The target was the 4-hydroxybenzoyl-CoA thioesterase family active site from a Cyclobacteriaceae bacterium.

Target sequence: MEGFNFKIPIQFRYSDFDMLGHLNSAQYMTLIELGRLSYFKATDWNLKDISNVVASFKIDYLEEIIPYTEVEVHVRVSKLGNKSFRMEYLMASPNEQVLFAKAESTQVCILRKDNSSILIPHDVRKSIASFEEI

Starting minibinder: SDDDDDELREEIEELIELIEEFNEENEDVLITVSFKDADGNPLPDDSDVSEYYRVSIEITGSNGSETLIKFLLKLLQPQLKKALKKILKKR

All structures and effects on binding were predicted by computer rather than measured.

Round one gave the binder threonine in place of Leu80 and phenylalanine in place of Leu88, both on its second helix. Predicted binding improved. Thr80 only grazed target Tyr61, where the leucine had packed, while Phe88 kept the contacts with target Leu62, Glu63 and Glu64. Neither swap could be credited alone, and both entered the parent sequence, the best design so far.

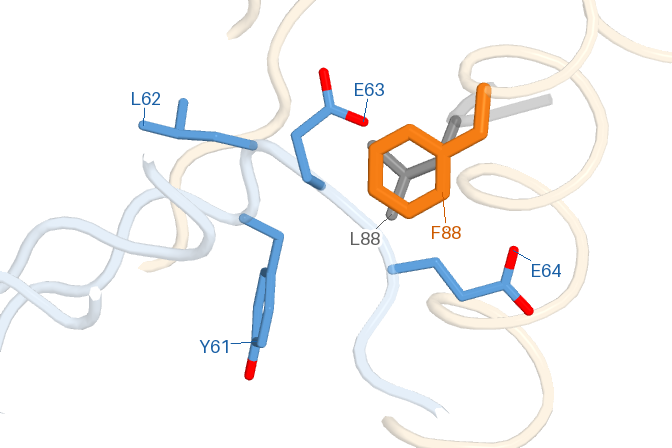
Phenylalanine (orange) in place of Leu88 (gray), with target Tyr61 to Glu64 in blue. In every panel, a dashed line is a polar contact in that particular model; the text goes by what most predictions agree on, which may be fewer bonds.

Round two tried lysine in place of Gly64, in a loop, and arginine in place of Lys74, on the helix. The pair was predicted to reduce affinity. Position 64 still only brushed target Val53 and Val54, and Arg74 made fuller contact with target Ala26. These contacts did not explain the loss, and both swaps were dropped.

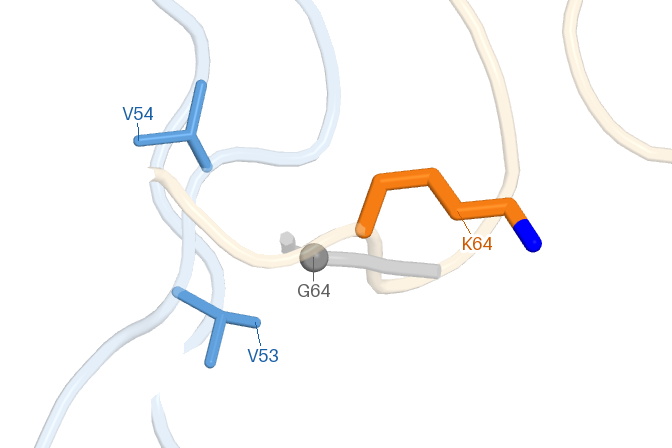
Lysine in place of Gly64, near target Val53 and Val54.

With asparagine in place of Leu73, the complex was predicted to form less readily. The leucine had rested against target Met29. Asparagine kept that contact and hydrogen-bonded to the backbone of target Ala26, but binder Glu66 and Lys70 lost touch with Met29. A polar amide probably suited this greasy patch poorly, and the leucine stayed.

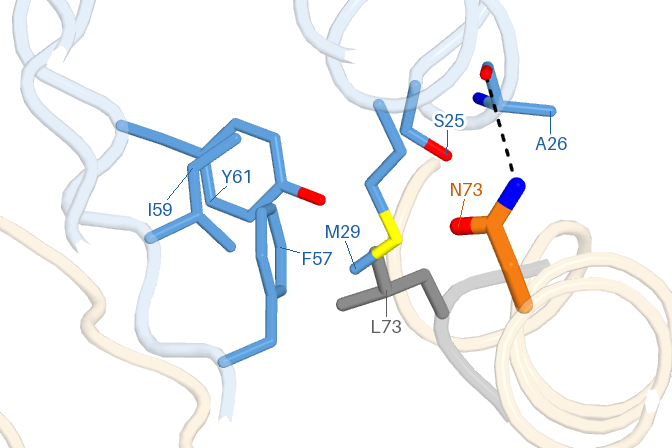
Asparagine in place of Leu73, near target Ala26, Met29 and Phe57.

Round four put tyrosine in place of both Ile69 and Lys70 on the helix. Predicted binding was severely impaired. Ile69 had nestled against target Met29, Val54 and Phe57, and Lys70 had formed a salt bridge with target Glu33. Two large rings may not have fitted, but the discarded variant could not be placed reliably, so its contacts were unknown.

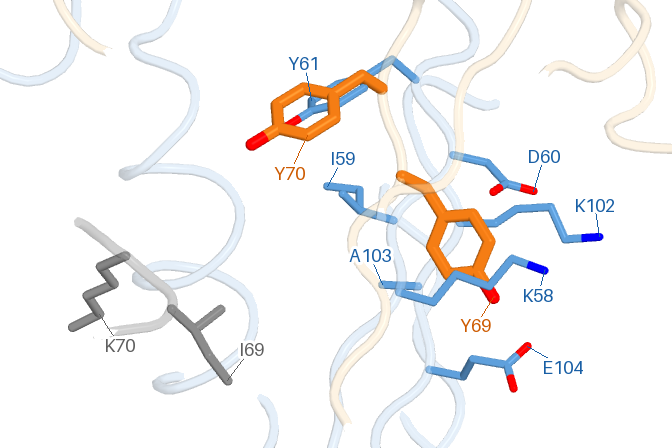
Tyrosines in place of Ile69 and Lys70, laid onto the parent's pose, with target Lys58 to Tyr61 and Lys102 to Glu104.

Next came asparagine in place of Ser56, on the binder's second strand, which paired with a target strand. It was computed to be strongly affinity-reducing. Like serine, it hydrogen-bonded to target Asp60, and it also reached target Lys58 and the Ile59 backbone. Nothing there accounted for so large a drop. Serine was retained.

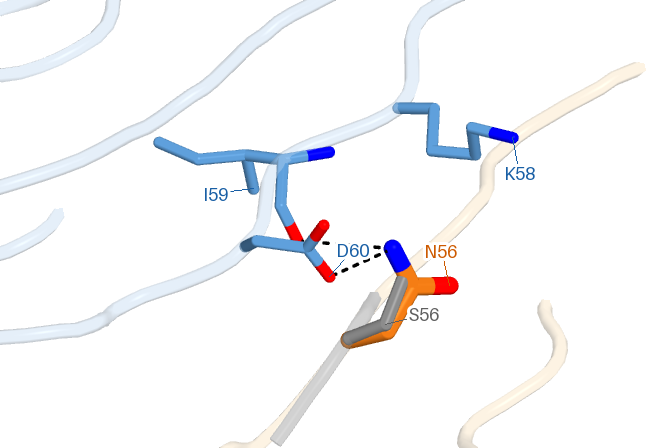
Asparagine in place of Ser56, opposite target Lys58, Ile59 and Asp60.

With aspartate in place of Lys81 on the helix, the modelled complex formed more readily. A salt bridge to target Asp18 gave way to hydrogen bonds with target Ser25, including its backbone, and binder Thr80 and Lys85 settled against target Ser25 and Leu20, respectively. These gains apparently outweighed having two negative charges close together. Asp81 joined the parent sequence.

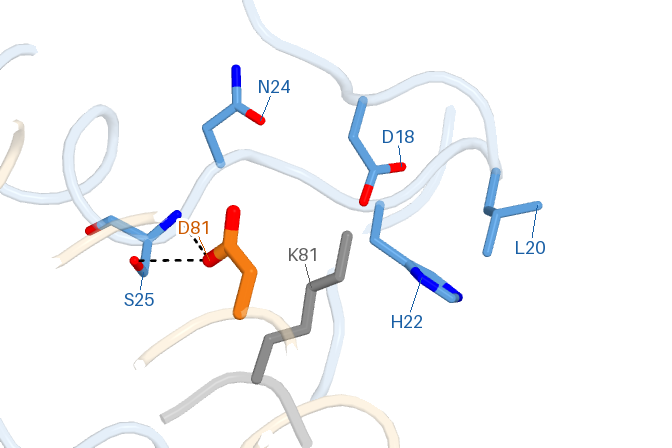
Aspartate in place of Lys81, near target Asp18, Asn24 and Ser25.

Round seven combined tyrosine in place of Ser56 with valine in place of Arg91, the binder's C-terminal residue. Binding was predicted to be badly impaired. Tyrosine lay across target Lys58 to Asp60 without serine's hydrogen bond. Valine gave up arginine's salt bridge to target Glu63 and its hydrogen bond to the Leu62 backbone. This round could not apportion the damage, and neither swap was kept.

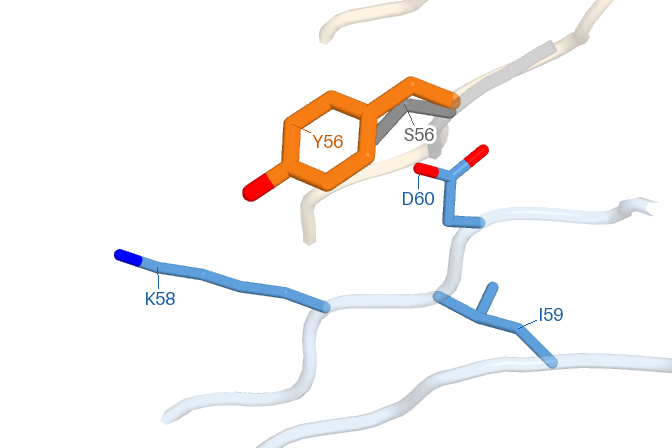
Tyrosine in place of Ser56, opposite target Lys58, Ile59 and Asp60.

Arginine in place of Ser56, together with tryptophan in place of Phe88, came out roughly neutral for predicted affinity. Arg56 formed a salt bridge with target Asp60 but sat near the positive Lys58, effects that may have cancelled. Trp88 traded target Leu62 for His22 while staying against Glu63 and Glu64. The parent sequence stood.

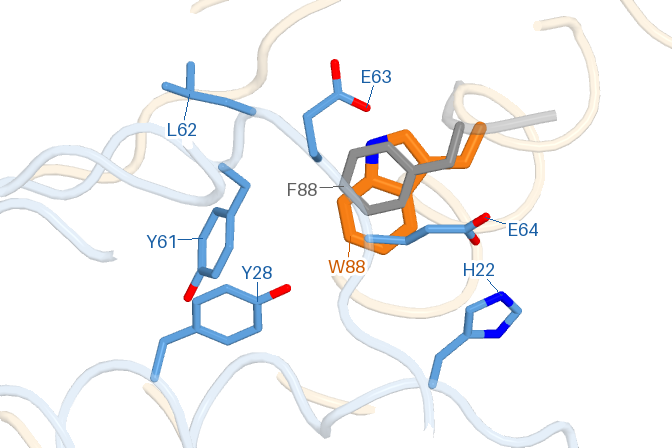
Tryptophan in place of Phe88, near target His22 and Tyr61 to Glu64.

With glutamate in place of Phe88, the complex was expected to form less readily. The ring had spanned target Leu62 to Glu64, whereas glutamate touched only Glu64, another acid. Lost packing and charge repulsion were the likely costs, and phenylalanine remained.

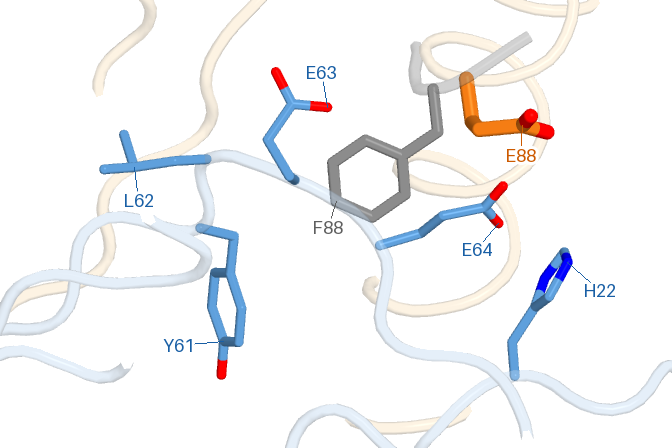
Glutamate in place of Phe88, beside target Leu62, Glu63 and Glu64.

Round ten put histidine in place of Val55 on the pairing strand, and modelled binding was impaired. The backbone hydrogen bond to target Tyr61 survived, so the contacts offered no explanation. Valine, which was kept, may have helped through its preference for strands.

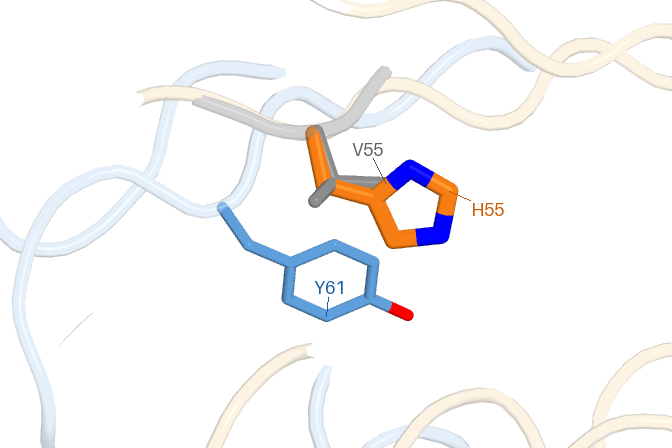
Histidine in place of Val55, beside target Tyr61.

Leucine in place of Ser65, at the start of the second helix, was predicted to reduce affinity sharply. The backbone bond to target Val54 persisted, though neighbouring binder Glu66 lost contact with target Met29. That hardly explained the size of the effect. Serine may have suited the helix's first turn better, and it stayed.

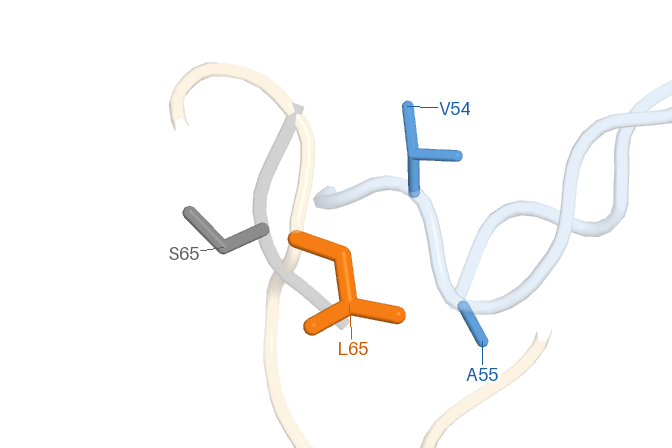
Leucine in place of Ser65, beside target Val54 and Ala55.

With isoleucine in place of Arg91, the modelled complex formed about as readily. The links to target Leu62 and Glu63 faded, while binder Ser62 gained hydrogen bonds to the backbone of target Val54 and Ala55. The swap was not adopted, but it suggested that Arg91 was dispensable and that Tyr56 had been the bigger problem in round seven.

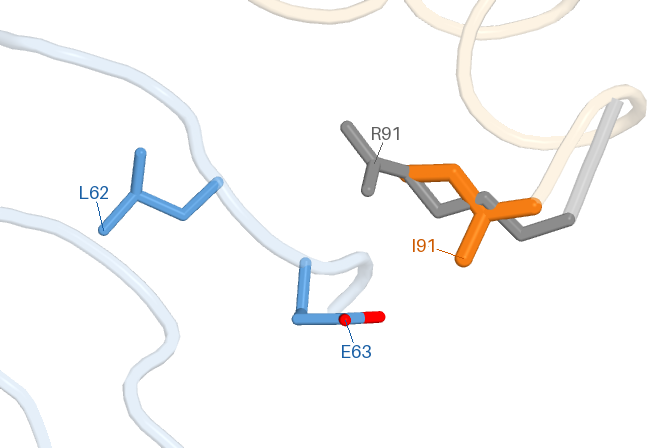
Isoleucine in place of Arg91, near target Leu62 and Glu63.

Round thirteen tried methionine in place of Leu73. Predicted binding improved. Leucine had by then touched target Ala26, Met29 and Phe57, whereas methionine touched only Met29. Elsewhere, binder Asn63 gained contacts with target Val108 and the Asn115 backbone, and binder Glu66 met target Val53 while losing its salt bridge to Arg36. A flexible yet still hydrophobic side chain perhaps let the binder seat differently. Met73 was carried forward.

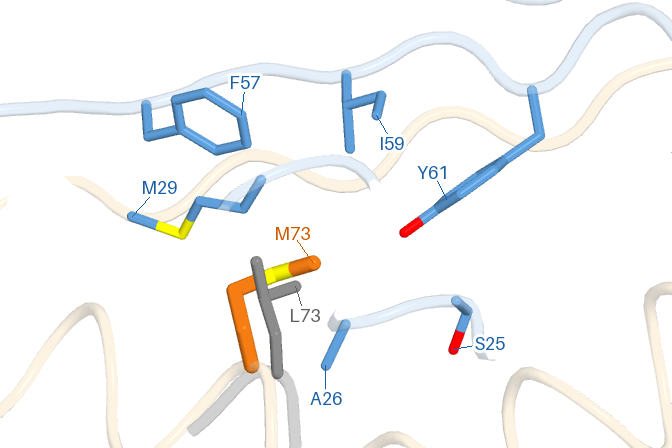
Methionine in place of Leu73, near target Ala26, Met29 and Phe57.

Methionine in place of Gln77, one helical turn along, was affinity-reducing in the prediction. It still lay against target Asn24 and Ala26 but lacked glutamine's hydrogen bond to the Ala26 backbone, and binder Asn63 lost its bond to target Asn115. The amide seemed to matter, and glutamine was retained.

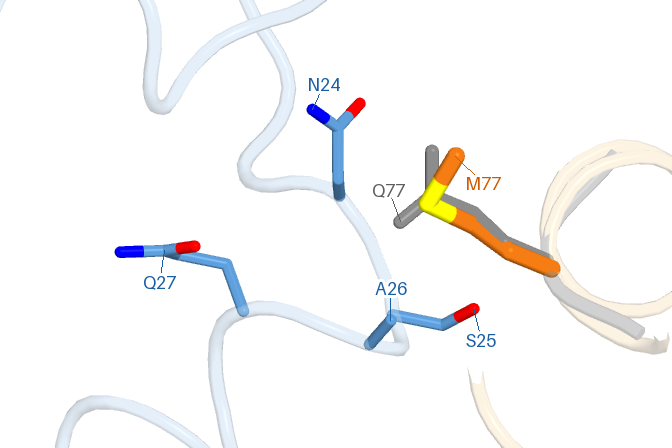
Methionine in place of Gln77, beside target Asn24 to Gln27.

With glutamate in place of Lys85 and tyrosine in place of Phe88, the complex was predicted to form about as readily. Glu85 stayed against target Leu20 and exchanged a salt bridge with Asp18 for a hydrogen bond to His22. Tyr88 kept target Glu64 but left Leu62 and Glu63 for His22. The trades may have balanced, and the parent sequence was unchanged.

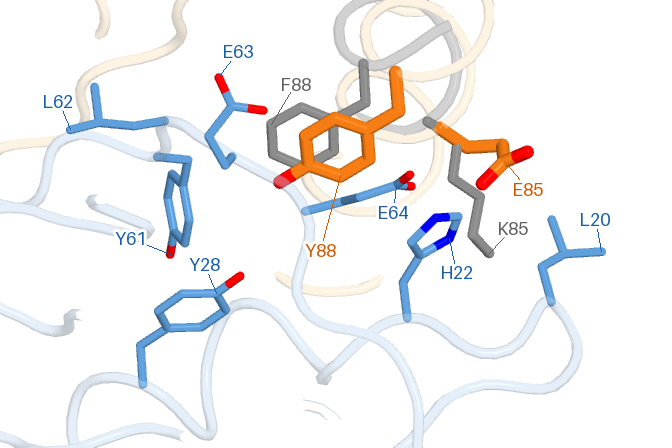
Glutamate in place of Lys85 and tyrosine in place of Phe88, near target Leu20, His22 and Glu64.

Leucine in place of Ile57, on the pairing strand, left predicted binding essentially preserved. Both residues made the same backbone hydrogen bond to target Ile59, which presumably was indifferent to so conservative a swap. Isoleucine stayed.

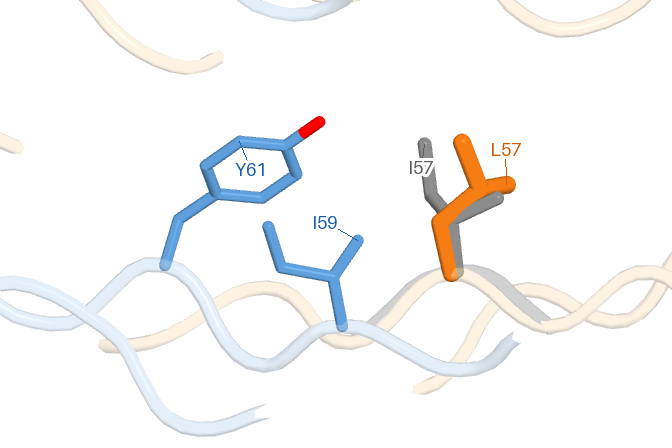
Leucine in place of Ile57, beside target Ile59 and Tyr61.

Arginine in place of Leu84, on the helix, was computed to be strongly affinity-reducing. It kept leucine's contact with target Tyr61 and added a salt bridge to target Glu64 and a hydrogen bond to the Leu23 backbone. Partly burying a charge may have cost more than those bonds repaid, and the swap was dropped.

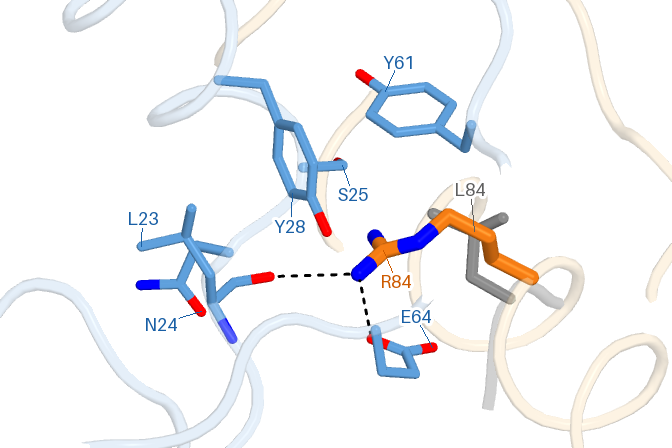
Arginine in place of Leu84, near target Leu23, Tyr61 and Glu64.

The best design overall came from round thirteen and carried Met73, Thr80, Asp81 and Phe88. It was predicted to bind far better than the start, with a confidently modelled interface.

Final sequence: SDDDDDELREEIEELIELIEEFNEENEDVLITVSFKDADGNPLPDDSDVSEYYRVSIEITGSNGSETLIKFLMKLLQPQTDKALKKIFKKR

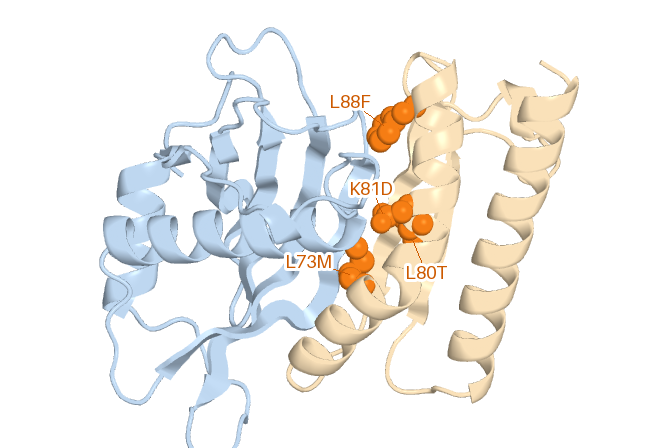
The final complex, with the target pale blue, the binder pale orange and the changed side chains as orange spheres.

The predictions favored a binder that paired its backbone, at Val55, Ile57, Ile59 and Gly61, with the target strand from Ala55 to Tyr61. Valine beat histidine at binder position 55, and either isoleucine or leucine served at 57. Serine was the safest choice at 56, facing target Asp60, though arginine was tolerated in a double swap.

Along the binder's helix, they favored methionine at 73 against target Met29, hydrogen-bonding Gln77 and Asp81 at target Ala26 and Ser25, and leucine at 84 on target Tyr61. Aromatic rings were accommodated at 88. The swaps to avoid were asparagine and probably tyrosine at 56, leucine at 65, paired tyrosines at 69 and 70, asparagine at 73, methionine at 77, arginine at 84 and glutamate at 88. Extra polar bonds did not improve predicted binding where they came at the price of a hydrophobic side chain.